Engineer: This site on nucleoside 2-deoxyribosyltransferase mixes exposed hydrophobic side chains with backbone polar groups and scattered charges. How can an antibody Fv cover the greasy parts while satisfying the polar groups it takes out of water?

The target is MKIFKIYVCSPYSVFKDDKKKAREVAIKALAEANEYFNGDEKYELFSPVLNNSAYRNLSYPEVMAICLKQLDSCGAIFVPSEKTCDPDITQNSKGILMEMNHALINGYAIYDPGALFGAIEI

The starting design is VH: EVQLVQSGAEVKKPGSSVKVSCKASGGKTDLLALSWVRQAPGQGLEWMGAIVPFDGETNYAQKFQGRVTITADESTSTAYMELSSLRSEDTAVYYCARLSLRNNAIEYWGQGTLVTVSS VL: NFMLTQPHSVSESPGKTVTISCTRSSGDIWLNSVQWYQQRPGSAPTTVIYEDNKRASGVPDRFSGSIDSSSNSASLTISGLKTEDEADYYCQSNNNEKKQRVFGGGTKLTVL

Structure prediction before any mutation:
């Protein structure tokens, strides 16, 4: 069975040093993505916030470089909606903006159920 | 309404370069990524590359790697595509196109710029 | 890199239904969204279908898109065919591994 890896982004730097809040929101983002994909096991969900939280000795740019490489290995990104947290927080996250721009330029699949990015009405 | 307005038609000699501009105007602010697509006479569409003007990240089609340079000027909402070492087979209409994150598709197309390469 | 193969031309009478196929040569077609673009002679393309089956703004509901995983293909279906639908149609999708955007070869639709 072919497994599709989904990079589930969530806000991190906006919570400053509140790592517990960032992890809590990342868990909520994974739950939202799991519901969105109906728990289908062909989708493997990946949280950069949860996976990379142990990198204590890396700067923000260094962690972001790792995250973007992980996004490349997934080839798909999921942006959590208001179900996970305040959409203003998500829309203004520098990390999420970088991840979204990287997905767009490389043509990766983008799942944005809350329409938080590119919200010009069609 | 977003509009993409491109520079005018050009006639070039083989071996030279061309730089086509694409200015975005109108509409609400959103994430802006611009793609360049060309179409030779009587032929299909061919993707050339793209840029995210915010951080200057680029992605080029393998066929054009080394000959194409895509740049942007955020202050003027203008992107540029430069194609070097022109050959007669580069004669085409060159389109800029705005990509949309929401629908992962081309949202708006420029009017096209005819570039003719002949001696 | 993969190819998207479309028939060179299709034709049908007004009022009828036409389907234009788009077959992906390698990698699973459903992994990346498929877009469809319409181009009338002398004009820039316009988007008609995005994300496999979603219509762009202003596109009539007689245009529809679908994916068939078993044949590794996408289809654009136009019902109630009108003479104004006469155009070239291009499918488009992406190669994640190569970070490339790929267009199909195009299909000329003639409405007889």
């Amino acid at each position: 069975m072919k497994i599709f890896k989904i990079y589930v982004c969530s806000p991190y730097s906006v919570f400053k040093d509140d790592k517990k809040k960032a992890r809590e929101v990342a868990i909520k983002a994974l739950a939202e993505a799991n519901e969105y994909f109906n728990g289908d096991e062909k989708y493997e969900l990946f949280s950069p916030v949860l996976n990379n939280s142990a990198y204590r000795n890396l700067s923000y740019p260094e962690v972001m470089a790792i995250c973007l490489k992980q996004l490349d290995s997934c080839g798909a990104i999921f942006v959590p909606s208001e179900k996970t947290c305040d959409p203003d927080i998500t829309q203004n996250s520098k990390g999420i903006l970088m991840e979204m721009n990287h997905a767009l330029i490389n043509g990766y699949a983008i799942y944005d159920p809350g329409a938080l990015f590119g919200a010009i009405e069609i | 309404e977003v509009q993409l307005v491109q520079s005018g038609a050009e006639v070039k000699k083989p071996g030279s370069s061309v730089k086509v501009s694409c200015k975005a105007s109108g509409g609400k602010t959103d994430l802006l990524a611009l793609s360049w697509v060309r179409q030779a006479p009587g032929q299909g569409l061919e993707w050339m590359g793209a840029i995210v003007p915010f951080d200057g990240e680029t992605n080029y089609a393998q066929k054009f790697q080394g000959r194409v340079t895509i740049t942007a000027d955020e202050s003027t909402s203008t992107a540029y595509m430069e194609l070097s070492s022109l050959r007669s087979e580069d004669t085409a209409v060159y389109y800029c196109a705005r990509l949309s994150l929401r629908n992962n598709a081309i949202e708006y197309w420029g009017q096209g710029t005819l570039v003719t390469v002949s001696s | 890199n993969f190819m998207l193969t479309q028939p060179h031309s299709v034709s049908e009478s007004p009022g009828k239904t036409v389907t234009i196929s788009c077959t992906r040569s390698s990698g699973d077609i459903w992994l990346n969204s498929v877009q469809w673009y319409q181009q009338r002679p002398g004009s820039a393309p316009t988007t008609v279908i995005y994300e496999d089956n979603k219509r762009a703004s202003g596109v009539p509901d007689r245009f529809s898109g679908s994916i068939d995983s078993s044949s590794n293909s996408a289809s654009l279906t136009i019902s109630g065919l009108k003479t104004e639908d006469e155009a070239d149609y291009y499918c488009q999708s992406n190669n994640n591994e190569k970070k490339q955007r790929v267009f199909g070869g195009g299909t000329k639709l003639t409405v007889l």

Analyst: Every structure and effect on binding here is a computed prediction, presumably a reasonable guess, but not a measurement. Numbering runs sequentially along each chain, following no antibody scheme. Each trial is compared with the parent sequence, the best design so far.

Engineer: Heavy-chain L99 in CDR-H3 rests against target L104. What does L99F do?

Analyst: It is predicted to bind about as well, so the parent sequence stays. The ring meets the same L104, apparently exchanging one adequate hydrophobic contact for another.

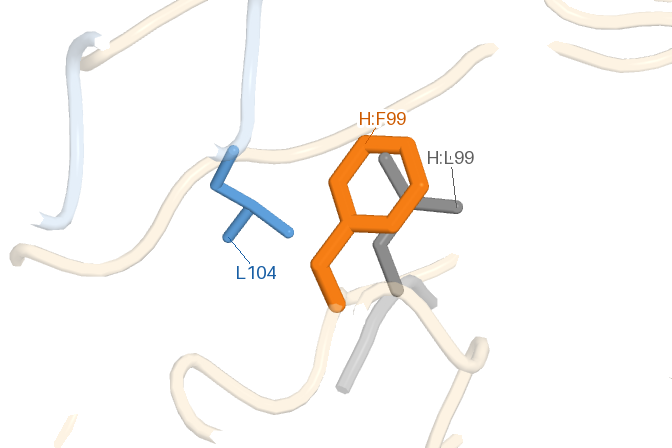
Heavy-chain L99F beside target L104, with the old side chain gray, the new one orange and the target blue. These views use one predicted model apiece and draw its polar contacts as dashes; the text counts only contacts that most of the models share.

Engineer: Heavy-chain S100 grazes target L104, and light-chain W30 lies against target F4. What about heavy-chain S100W with light-chain W30M?

Analyst: The pair comes out level in the prediction and is not kept. The antibody settles differently, with W100 just brushing target I120 and M30 finding no lasting partner. The contacts don't explain why losing the F4 contact carries no net cost.

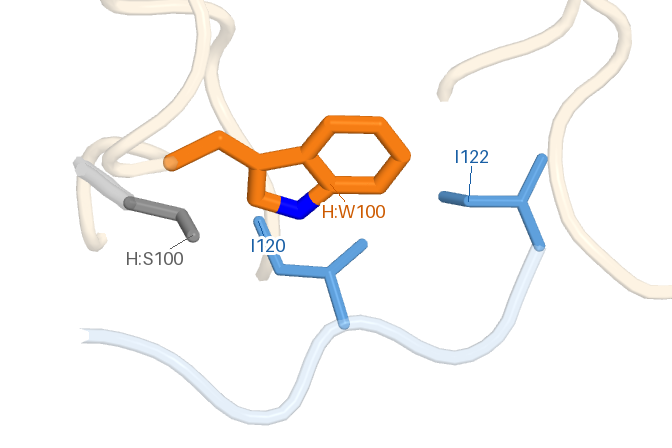
Heavy-chain S100W with target I120 and I122.

Engineer: In CDR-H2, heavy-chain I51 skims target I105, while heavy-chain E57 leans on it and hydrogen-bonds to target H102. Suppose I51V and E57H accompany light-chain W30Y, at the F4 contact.

Analyst: That design is predicted to bind far worse. No reliable docked arrangement emerges, so the contacts cannot say which substitution is responsible.

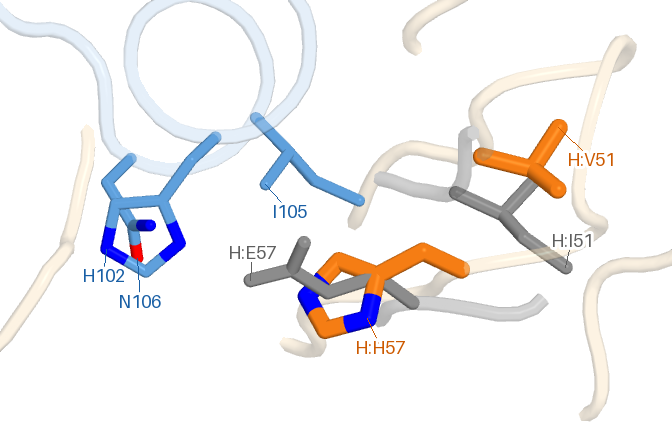
Heavy-chain E57H and I51V with target H102, I105 and N106.

Engineer: Heavy-chain I106 in CDR-H3 has no consistent contact with the target. How does I106M fare?

Analyst: It is predicted to bind more tightly and becomes the parent sequence. Methionine also stays off the target, but the backbone of heavy-chain D30 gains a hydrogen bond to target N101. The effect is presumably indirect, perhaps through how the loops settle.

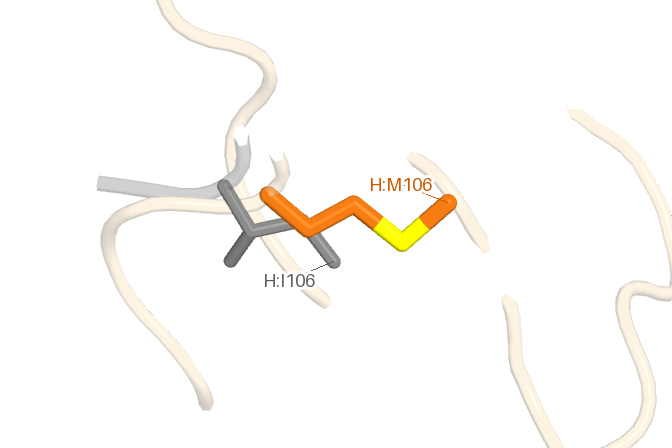
Heavy-chain I106M, with no target residue near enough to draw.

Engineer: Besides that bond, heavy-chain D30 touches target L97. Light-chain N94 in CDR-L3 hydrogen-bonds to the backbone of target G107. What if D30N and N94Y come together?

Analyst: They are strongly disfavored by the calculation. N30 disengages, Y94 bonds to the backbone of target N106 instead, and light-chain N96 loses its bond to target G75. A ring may be too bulky for this stretch of backbone, though either substitution could contribute.

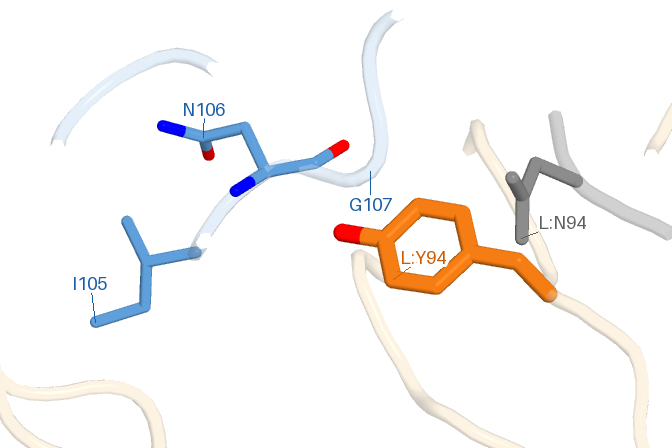
Light-chain N94Y with target I105, N106 and G107.

Engineer: Light-chain N96 bonds to the target's G75 backbone and touches its Y108. Light-chain K99 forms a salt bridge with target D72 and touches target N106. What happens with N96S and K99R?

Analyst: The pair comes out ahead in the prediction, and both carry forward. S96 now bonds to the target's G107 backbone. R99 keeps lysine's contacts and adds a hydrogen bond to target Y108, while heavy-chain E57 gains one to target N106. Arginine's broad guanidinium can serve several partners, and serine may fit the backbone closely, but their contributions aren't separated.

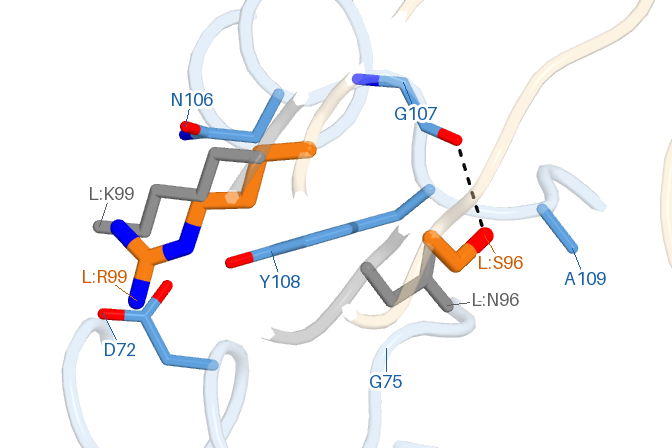
Light-chain N96S and K99R with target D72, G75, N106, G107 and Y108.

Engineer: Heavy-chain K28 only brushes target I120, while heavy-chain D30 and light-chain N95 currently lack stable partners. What about K28N, D30E and N95D?

Analyst: Predicted binding is essentially unchanged, and the parent sequence stands. E30 bonds to target N101 through its own backbone, and heavy-chain L31 regains a contact with target F117. The altered side chains seem to contribute little directly.

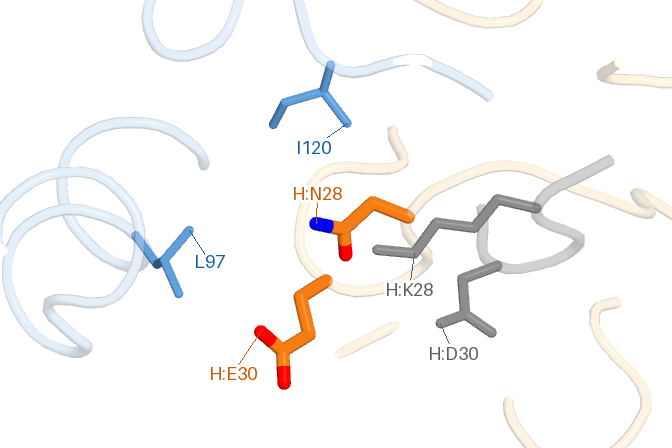
Heavy-chain D30E and K28N with target L97 and I120, the old binder overlaid on the new pose.

Engineer: Heavy-chain E57 now hydrogen-bonds to target H102 and N106 and lies against I105 on the same helix. What does E57D do alone?

Analyst: It is predicted to bind more weakly. Aspartate only skims H102 and I105. The charge is the same but the side chain is a methylene shorter, so reach probably matters.

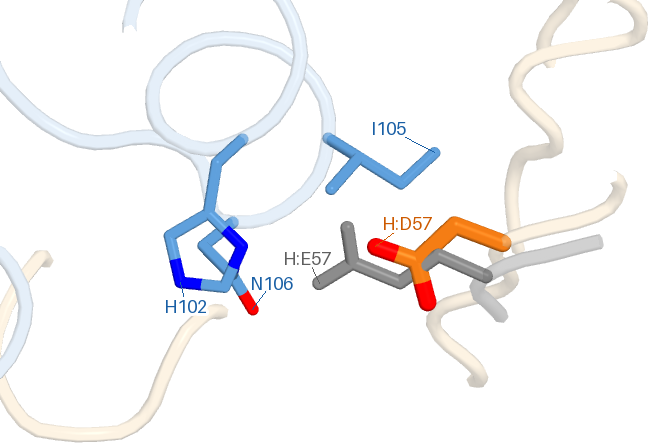
Heavy-chain E57D with target H102, I105 and N106.

Engineer: Heavy-chain S100 now hydrogen-bonds to target E121, and light-chain N94 and S96 to the target's G107 backbone. How do S100V, N94F and S96A fare together?

Analyst: They come out far behind in the prediction. The antibody repositions, with V100 against target I120, F94 against target N106 and G107, and A96 disengaged. None of these side chains can hydrogen-bond, and their nonpolar contacts likely fail to compensate, though no single culprit is identifiable.

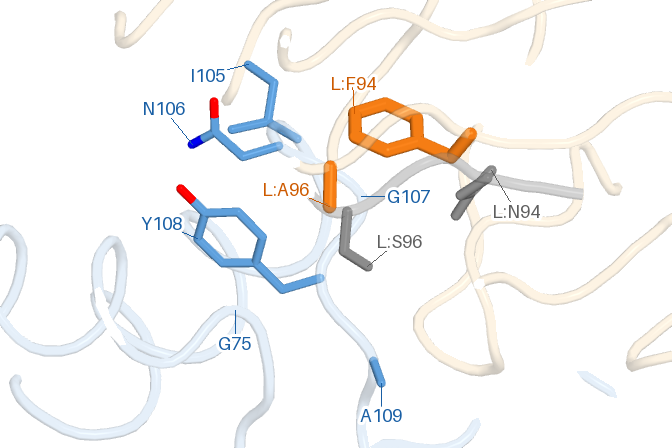
Light-chain N94F and S96A with target N106, G107 and Y108.

Engineer: Heavy-chain N104 in CDR-H3 lightly touches target L104 and Y108. What if N104T joins heavy-chain D30E, at an unengaged position, and heavy-chain E57D, at the helix contact?

Analyst: The combination is disfavored by the calculation. T104 settles against target L104, and the E30 backbone bonds to target N101. D57 manages a bond to target H102 but misses N106 and I105, so its shortness is again a plausible cause.

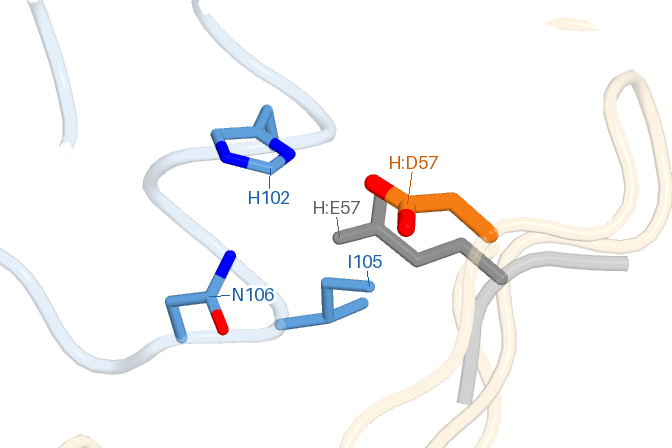
Heavy-chain E57D beside target H102, I105 and N106.

Engineer: And heavy-chain K28N, D30E and N104G, where the old residues at most graze the target?

Analyst: This design is predicted to bind much more tightly and becomes the parent sequence. The new residues hardly meet the target, but their CDR-H3 neighbors engage it. Heavy-chain R102 gains a salt bridge to target D112 and a bond to the target's F117 backbone, and heavy-chain N103 bonds to the target's I110 backbone. Glycine may let the loop bend into place. The other two substitutions appeared in a neutral trial, which points toward N104G without isolating it.

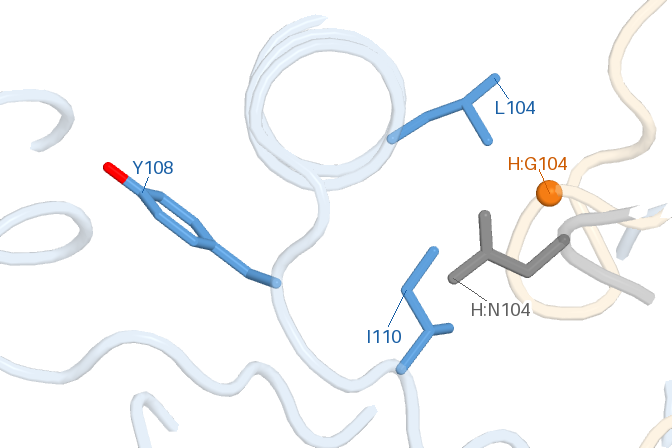
Heavy-chain N104G with target L104, Y108 and I110.

Engineer: Light-chain Y50, a framework residue, sits against target I120. What follows from Y50N?

Analyst: It is predicted to bind worse. N50 loses touch with the target, and the new bonds from heavy-chain R102 and N103 disappear. The ring may both cover I120 and brace CDR-H3.

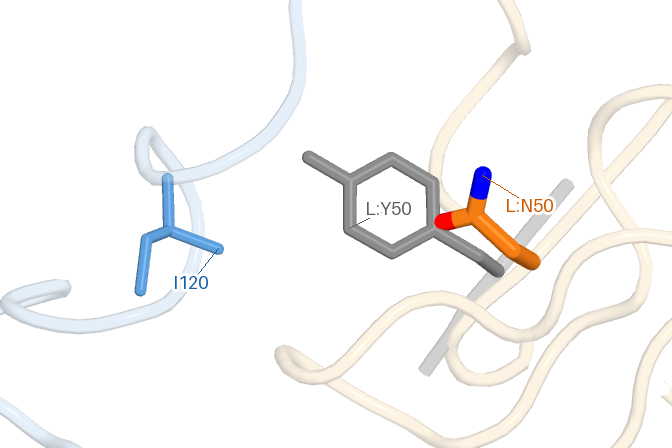
Light-chain Y50N with target I120.

Engineer: Light-chain S96 bonds to the target's G107 backbone and rests on its Y108. What about S96D?

Analyst: It is predicted to bind far more weakly. D96 makes only glancing contacts, and heavy-chain R102 loses its bonds to target D112 and F117. Unlike serine or asparagine, charged aspartate cannot donate a side-chain hydrogen bond, so it probably sits poorly among backbone carbonyls.

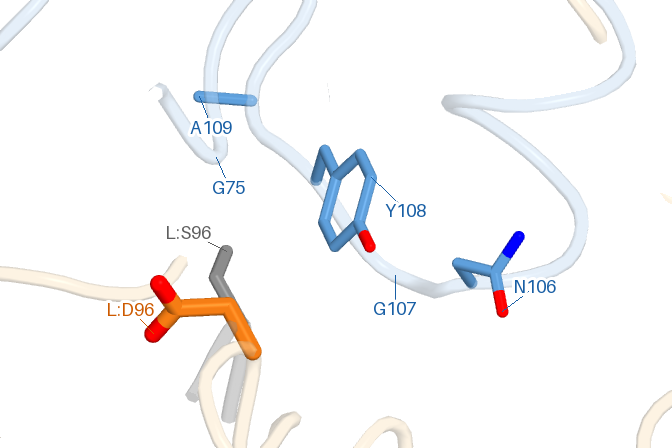
Light-chain S96D with target G75, N106, G107 and Y108.

Engineer: Heavy-chain L101 nestles among target M100, L104 and F117, and heavy-chain N103 bonds to the target's I110 backbone. What do L101W and N103F give?

Analyst: The pair is heavily disfavored by the calculation. W101 keeps L104 and F117, reaches target L97 and bonds to target N101, but F103 disengages and heavy-chain R102 loses its bonds. The added bulk likely disrupts the loop's polar network, though either ring could be responsible.

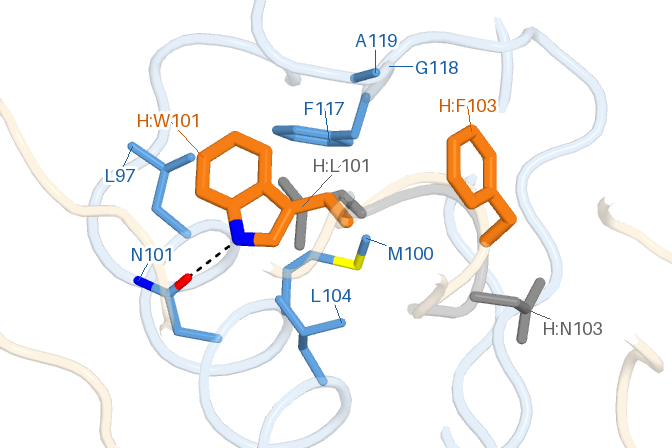
Heavy-chain L101W and N103F with target L97, M100, N101, L104 and F117.

Engineer: Which design is best overall?

Analyst: The one carrying heavy-chain K28N, D30E, N104G and I106M with light-chain N96S and K99R. It is predicted to bind far better than the start, with a confidently modelled interface.

Its sequence is VH: EVQLVQSGAEVKKPGSSVKVSCKASGGNTELLALSWVRQAPGQGLEWMGAIVPFDGETNYAQKFQGRVTITADESTSTAYMELSSLRSEDTAVYYCARLSLRNGAMEYWGQGTLVTVSS VL: NFMLTQPHSVSESPGKTVTISCTRSSGDIWLNSVQWYQQRPGSAPTTVIYEDNKRASGVPDRFSGSIDSSSNSASLTISGLKTEDEADYYCQSNNSEKRQRVFGGGTKLTVL

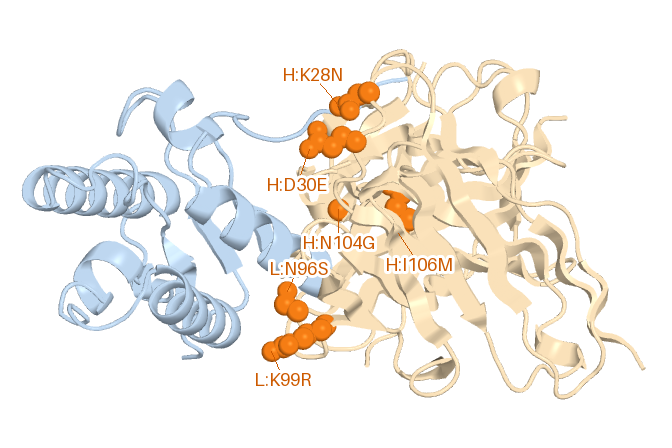
The final complex, with the target pale blue, the binder pale orange and side chains that differ from the start as orange spheres.

Engineer: So what does this target want from a binder?

Analyst: The predictions favor hydrophobic cover surrounded by well-placed hydrogen bonds, many to the target's backbone. Aliphatic heavy-chain V52, L99 and L101 cover the patch around target L104, I105 and F117, with phenylalanine tolerated at 99. Light-chain W30 and L31 cover target F4, and aromatic light-chain Y50 covers target I120.

For the polar groups, they favor compact donors at light-chain 94 and 96 facing target G107, arginine at light-chain 99 by target D72, and glutamate's reach at heavy-chain 57. Heavy-chain R102 and N103 engage target D112 and the nearby backbone, apparently helped by glycine at heavy-chain 104.

They disfavor shortening that glutamate, shrinking light-chain Y50 to asparagine, placing an acid at light-chain 96, and combinations that replace backbone-bonding asparagines with rings. Positions with little contact still deserve attention, since the largest predicted gain comes from substitutions that scarcely touch the target.